Q: Which surface of the RNA-binding protein Hfq does this nanobody cover? Here are the sequences.

Target: MSNQASVQDEFLQALLKGKTPASVYLINGIRLSGQVASFDSYVVLLESPSGHQMVFKHAISTVMPSTGERAPRSLPNAEDNRARTSRA

Starting nanobody: EVQLVESGGGLVQPGGSLRLSCAASGRISSPIVMAWYRQAPGKGRELVAGITRGGLKVYADSVKGRFTISRDNAKNTLYLQMNSLRPEDTAVYYCVAARPKGPVFRFGSDLAYAYWGQGTLVTVSS

Structure prediction before any mutation:
């Protein structure tokens, strides 16, 4: 959704400036973890010990901090148990 | 079919500069992700720099501040400007165009779905 990109960009900028670890929840229910290193109109670049991941914004449901606290959200409870980042 | 052809490699002294080019042709136009990888003798392939169609750039720590990746989407061409070259930059440099099959592309692990060029040799030697 186009409105989602505007709200996401404000939050992504805060995570980037704060160098805060983030959880990125995909529309398909997968959760990715890493630090937001950069982003543009189409992708978010996550940096993690496994390397750089380019996450396509159109596939993102939500982004939140991974500071050990979970924000109250309506998202599926998918943290920790699914690390599949490549989906056909 | 997709073809990637690198050019611009050669012999250069430490501190020198080179500019690599990669022309992409065939049934692929303006790949979403393009990258340069390199392989030094006896070592594995490693990411040098990546760039998205939208211009977002990523660099290996060893080249930050010295190398600049860029692309011309209309010409379907990828570039790497290499400045302040060091002997440890000696390697075969490969152009890569990725075909992400899902919501994420990961440098280092999704390369099985990428097109690779033949490589161009860069030798940095005093």
């Amino acid at each position: 959704m186009s409105n989602q990109a505007s709200v996401q960009d404000e939050f992504l900028q805060a995570l980037l400036k704060g160098k805060t670890p983030a959880s990125v929840y995909l529309i398909n229910g997968i959760r990715l973890s890493g630090q937001v290193a950069s982003f543009d109109s189409y992708v978010v670049l996550l940096e993690s010990p496994s390397g750089h991941q380019m996450v396509f914004k159109h596939a993102i449901s939500t982004v939140m901090p991974s500071t050990g606290e979970r924000a109250p959200r309506s998202l599926p409870n998918a943290e920790d148990n699914r690390a599949r980042t490549s989906r056909a | 079919e997709v073809q990637l052809v690198e050019s611009g490699g050669g012999l250069v002294q430490p501190g020198g500069s080179l500019r690599l080019s990669c022309a992409a042709s065939g049934r692929i136009s303006s790949p979403i992700v393009m990258a340069w990888y390199r392989q030094a003798p006896g070592k594995g392939r490693e990411l040098v720099a990546g760039i998205t169609r939208g211009g977002l750039k990523v660099y290996a720590d060893s080249v930050k501040g010295r190398f600049t990746i860029s692309r011309d989407n209309a010409k379907n061409t990828l570039y790497l400007q290499m400045n302040s070259l060091r002997p440890e930059d000696t390697a075969v440099y490969y152009c890569v165009a990725a075909r992400p099959k899902g919501p994420v592309f990961r440098f280092g692990s999704d390369l099985a779905y990428a097109y690779w060029g033949q490589g161009t040799l860069v030798t940095v030697s005093s």

A: It covers a patch made mostly of β-strands. The binder's CDR3 loop forms backbone hydrogen bonds with target His52, Met54 and Phe56. CDR2 lies over target Ser38 to Asp40, Val43 and Leu45, while CDR1 touches target Met54 and Phe56. Numbering is sequential along each chain. Every structure and outcome here is computed rather than measured.

Q: In the first step, how does a variant with V104F and F107H fare against the starting design?

A: It is predicted to fare worse. Originally, binder Val104 rests against target Gln53 and Val55, and binder Phe107 against target His52 and Met54. The variant cannot be placed reliably, and neither mutation can be blamed alone. The start remains the working design, on which the next step builds.

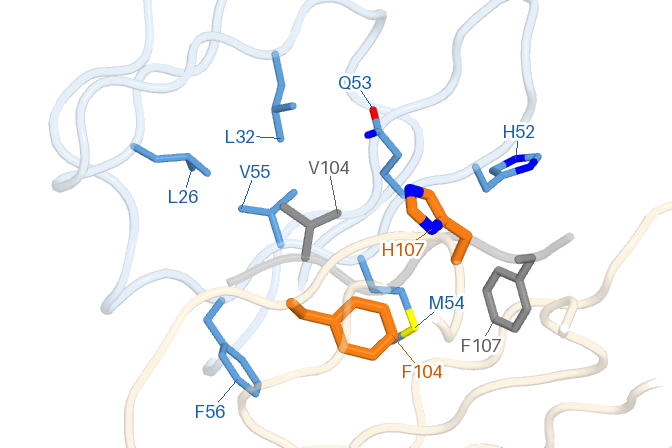
V104F and F107H are shown near target Leu26, Leu32 and His52 to Phe56, with old side chains gray, new ones orange and target residues blue. Each close-up shows one of several predicted models, with close polar atoms joined by dashes; the text counts only contacts that most of the models share.

Q: Suppose V58Y and G102R are present. Does the nanobody become a poorer binder?

A: No, it is predicted to be about as good. Binder Val58 touches target Leu45 and His52, whereas tyrosine keeps only the histidine. Binder position 102 just grazes target Phe56 either way. Binder Phe105 gains contact with target Phe56, but binder Phe107 loses its hold on target His52, so the changes may offset each other. Neither mutation is kept.

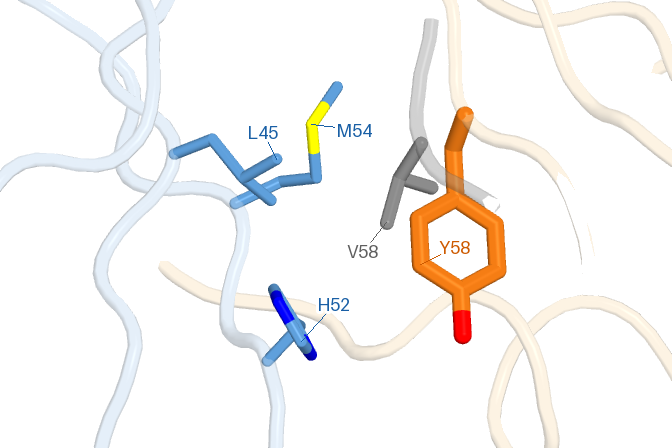
V58Y is shown with target Leu45, His52 and Met54.

Q: How does G108T change engagement with the target?

A: It leaves predicted engagement about the same. Neither glycine nor threonine makes a consistent target contact at this CDR3 position, which probably explains the indifference. The glycine stays.

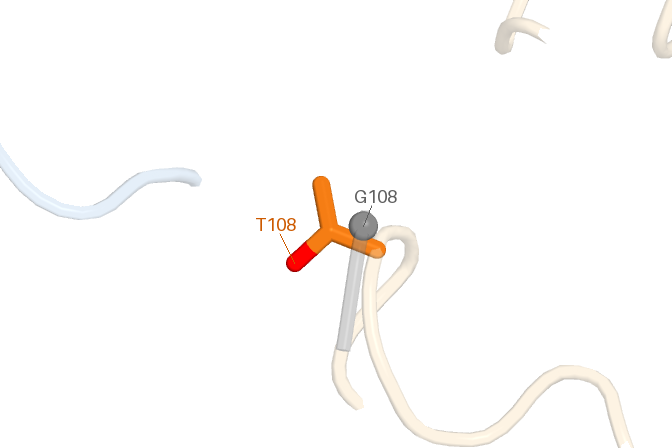
G108T is shown, with no target residue near enough to draw.

Q: How does the pair G102F and F105K compare with the working design?

A: It fares worse in the prediction and is dropped. Binder Gly102 hardly reaches the target, while binder Phe105 bonds to target Met54 through its backbone. Lysine could in principle keep that bond, but the variant has no dependable placement to show what changes.

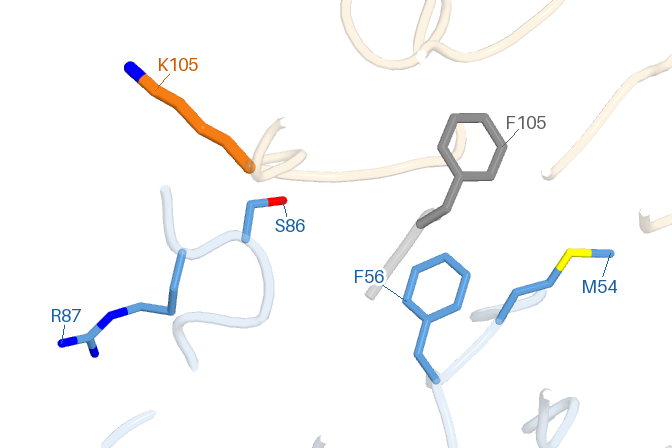
F105K, laid onto the earlier design's pose, is shown with target Met54, Phe56, Ser86 and Arg87.

Q: Would V104P with F107M make a poorer binder?

A: Yes, a poorer one is predicted, with no trustworthy pose, so the working design stands. Binder Val104 and Phe107 sit in the stretch that pairs with the target strand from His52 to Phe56. Proline restricts the backbone and methionine removes a flat ring, and either might unsettle that pairing.

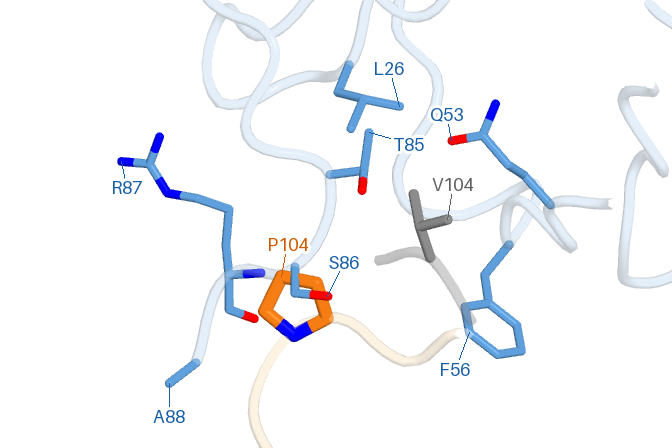
V104P, overlaid on the earlier design's pose, is shown with target Leu26, Gln53, Phe56 and Thr85 to Ala88.

Q: What do I32E and V58T do to engagement?

A: They greatly strengthen predicted engagement, and both enter the working design. In CDR1, binder Ile32 touches target Phe56, and the longer glutamate reaches target Met54 too. In CDR2, binder Thr58 gives up valine's contact with target Leu45 but still touches target His52, and it hydrogen-bonds to target Glu47 and His52. Threonine resembles valine with an added capacity for such bonds, although this step cannot divide the credit.

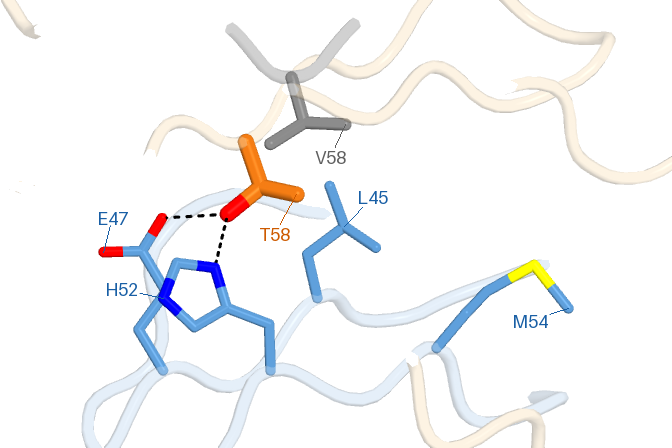
V58T is shown with target Leu45, Glu47, His52 and Met54.

Q: How does T58Y with P103M fare against that design?

A: Far worse, by prediction, and neither is kept. The pair replaces binder Thr58, with its hydrogen bonds, and binder Pro103, which leans on target Leu26 and bonds to the backbone of target Phe56. Tyrosine's bulk or the loss of proline's rigidity may matter, but the new contacts are uncertain.

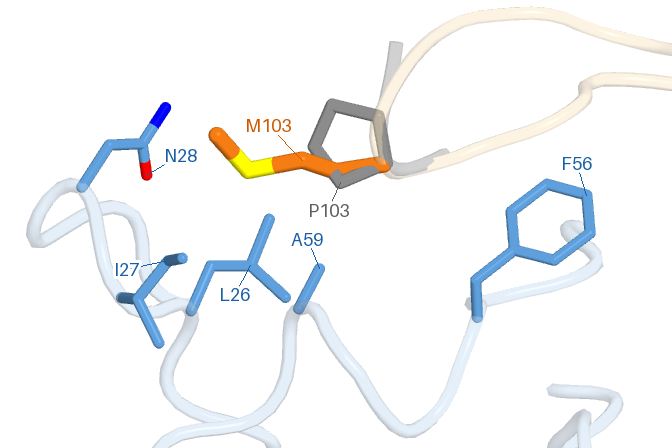
P103M is shown with target Leu26, Ile27, Asn28, Phe56 and Ala59.

Q: Suppose the binder carries L56T and F107I. Is it poorer?

A: Yes, it is predicted to be much poorer, without a reliable pose, and both are discarded. Binder Leu56 lies against target Ser38, Phe39, Asp40 and Leu45, and binder Phe107 against target His52 and Gln53. Both replacements branch close to the backbone and may fit these surfaces less well.

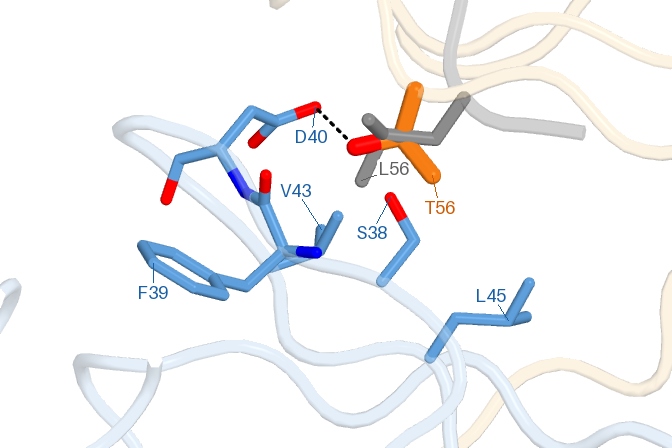
L56T is shown with target Ser38, Phe39, Asp40, Val43 and Leu45.

Q: How would L56F and F105L alter engagement?

A: They sharply weaken computed engagement and are left out. A ring may crowd the site of binder Leu56, and leucine may cover target Met54 less well than binder Phe105 does. With no credible placement for the variant, both ideas remain inferences.

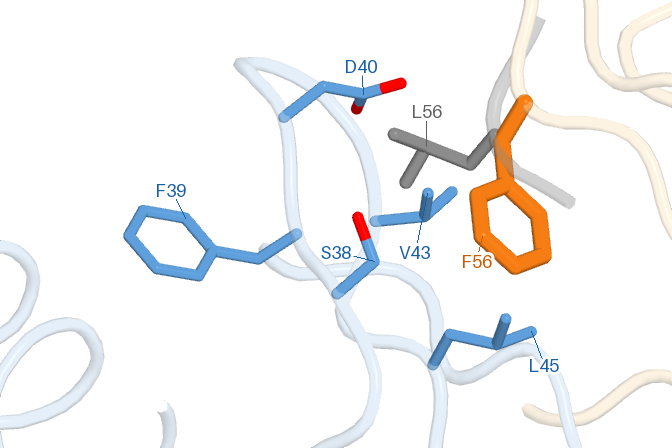
L56F is shown beside target Ser38 to Asp40, Val43 and Leu45.

Q: How does a variant with K57T and T58V fare?

A: It is predicted to fare better and becomes the working design. Binder position 57 only brushes target Ser38 and Leu45, before and after. The restored binder Val58 trades threonine's hydrogen bonds for nonpolar contact with target Leu45, while binder Glu32 loses contact with target Met54. Those hydrogen bonds therefore seem dispensable, at least alongside binder Thr57, though the contacts do not clearly explain the gain.

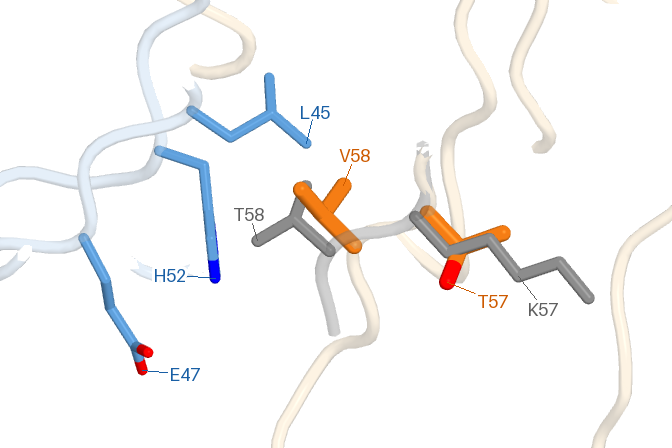
T58V and K57T are shown with target Leu45, Glu47 and His52.

Q: With V104Y, does binding suffer?

A: No, predicted binding is about as good as before. Binder Val104 now touches target Leu32 and Val55, and tyrosine adds target Leu26 and Ile30. This hydrophobic patch appears to have room for a ring, yet the wider contact brings no clear benefit, so valine stays.

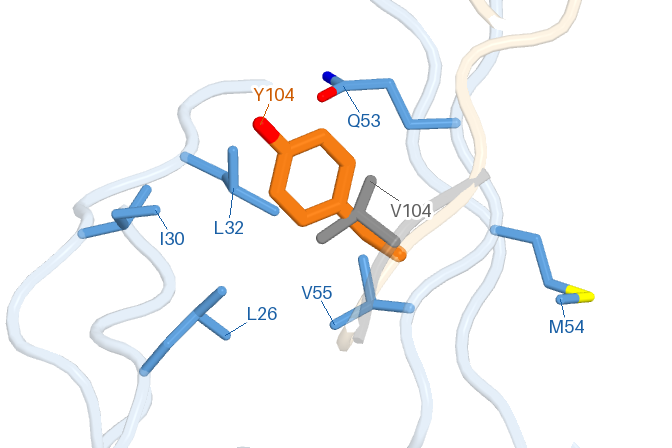
V104Y is shown with target Leu26, Ile30, Leu32 and Gln53 to Val55.

Q: What happens to engagement with G54A and G102R?

A: It is predicted to weaken greatly, leaving no dependable pose, and both glycines stay. Binder Gly54 only skims target Asp40, as binder Gly102 does target Phe56, so lost contacts explain little. G102R is tolerated alongside V58Y in the starting design, which hints that CDR2 needs glycine's flexibility at 54, but that mutation is not isolated.

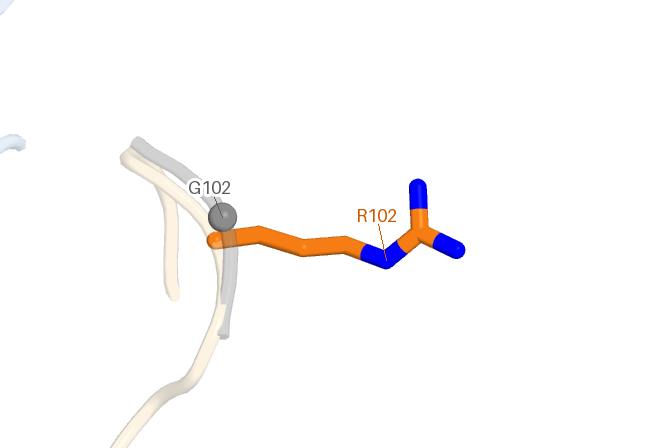
G102R is shown, with no target residue within drawing distance.

Q: How does F105Q fare on its own?

A: Far worse in the prediction, so it is not kept. Glutamine retains both the backbone bond and the packing that binder Phe105 has with target Met54. Elsewhere, binder Val104 gains target Gln53 and binder Thr52 loses target Leu45. These shifts hardly explain so large a drop. Plausibly, an aromatic ring suits methionine's nonpolar side chain much better than a polar amide does.

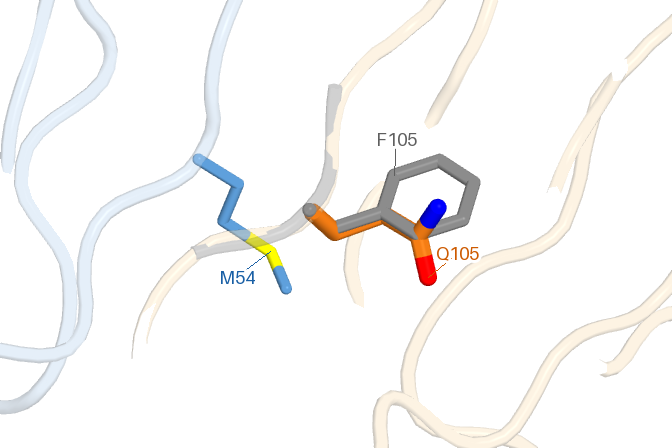
F105Q is shown with target Met54.

Q: Suppose F107H is the only mutation. Is the binder poorer?

A: Yes, it is predicted to be far poorer, and phenylalanine stays. Binder Phe107 lies against target His52 and bonds to its backbone, whereas the variant cannot be positioned with confidence. Histidine is also a ring, so the position probably needs one that is larger or less polar.

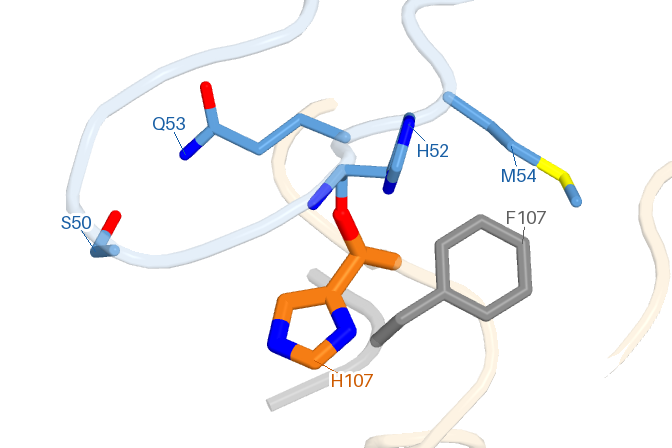
F107H is shown with target Ser50, His52, Gln53 and Met54.

Q: How do P100W and P103I affect engagement?

A: They severely weaken modelled engagement and are dropped. Binder Pro100 rests on target Phe56, while binder Pro103 bonds to that residue's backbone and touches target Leu26. The variant's placement is uncertain. The prolines may hold CDR3 in shape, or the bulkier replacements may not fit.

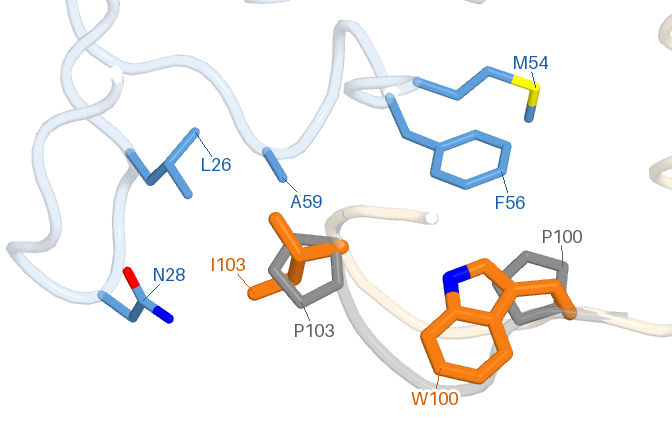
P103I and P100W are shown with target Leu26, Asn28, Met54, Phe56 and Ala59.

Q: How does V58L compare with the working design?

A: It is predicted to fare about equally. Leucine meets target Leu45 and His52 just as valine does, and binder Phe107 picks up target Gln53. Either aliphatic side chain seems to serve, and valine is retained.

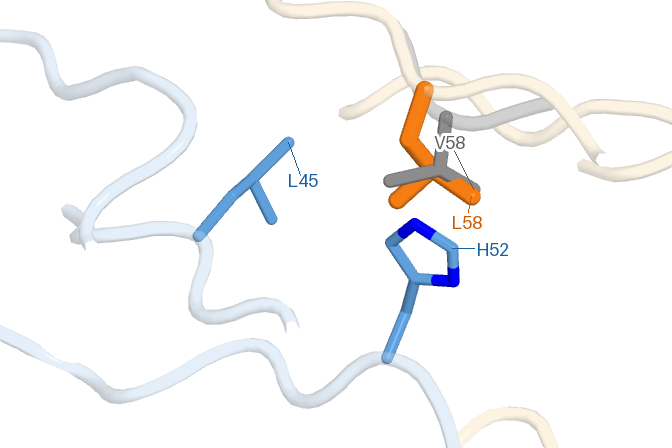
V58L is shown with target Leu45 and His52.

Q: Would L56A make the nanobody a poorer binder?

A: No, a better one is predicted, and it becomes the working design. Binder Ala56 keeps leucine's contacts with target Ser38, Phe39, Asp40 and Leu45, and its backbone gains a hydrogen bond to target Asp40. Binder Thr52 now bonds to that aspartate too and touches target Val43, while the binder's framework Leu47 meets target His52. The smaller side chain probably lets CDR2 settle closer.

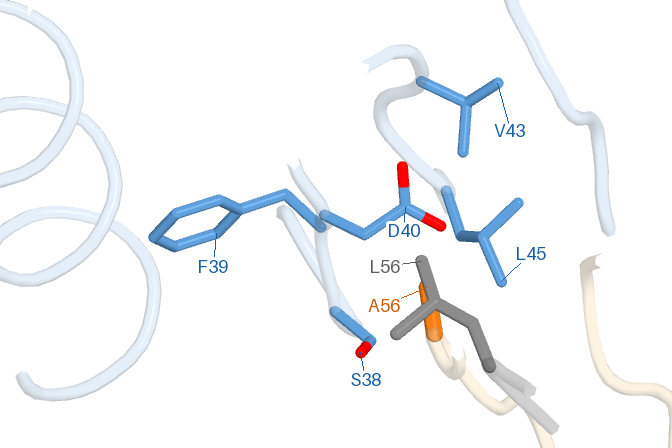
L56A is shown with target Ser38, Phe39, Asp40, Val43 and Leu45.

Q: How would V104M and F107Y change engagement?

A: They leave predicted engagement essentially unchanged and are not adopted. Binder Met104 adds target Ile30 to valine's contacts, and binder Tyr107 adds target Met54 to phenylalanine's. Binder Pro103 gains target Leu26, but binder Pro100 loses target Met54, and binder Glu32 comes near the likewise negative target Asp40. The gains and costs may cancel.

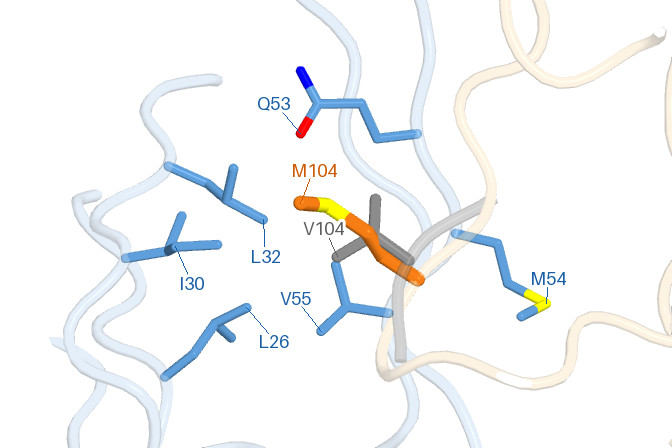
V104M is shown with target Leu26, Ile30, Leu32 and Gln53 to Val55.

Q: Which design ranks highest overall?

A: The one carrying I32E, L56A and K57T. It is predicted to bind far better than the start, with a confidently modelled interface.

Its sequence is: EVQLVESGGGLVQPGGSLRLSCAASGRISSPEVMAWYRQAPGKGRELVAGITRGGATVYADSVKGRFTISRDNAKNTLYLQMNSLRPEDTAVYYCVAARPKGPVFRFGSDLAYAYWGQGTLVTVSS

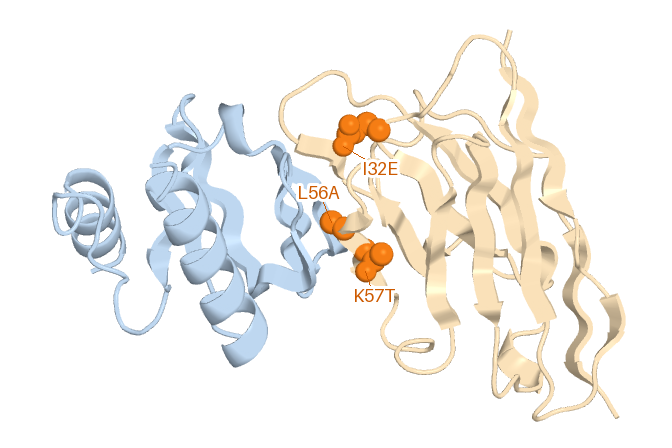
The whole final complex is shown with the target pale blue, the binder pale orange and the side chains that differ from the start as orange spheres.

Q: What does this target want from a binder?

A: The predictions favor a CDR3 whose Pro103, Phe105 and Phe107 pair by backbone with target Phe56, Met54 and His52, respectively. Side chains matter there too: binder position 105 does best with phenylalanine, and 107 with phenylalanine or perhaps tyrosine. Binder position 104 accepts valine, tyrosine or methionine against target Leu32 and Val55, with no evident reward for size.

In the binder's CDR2, they favor a small residue at 56, hydrogen bonds from Thr52 and the Ala56 backbone to target Asp40, and valine or leucine at 58 against target Leu45 and His52. Binder Glu32 rests on target Phe56, and the backbone of binder Thr57 bonds to target Ser38, though each arrives in a pair and has no separate credit.

They disfavor glutamine at binder position 105 and histidine at 107. Paired mutations also suggest caution about replacing binder Gly54, Pro100 or Pro103, or putting a ring at binder position 56 or proline at 104.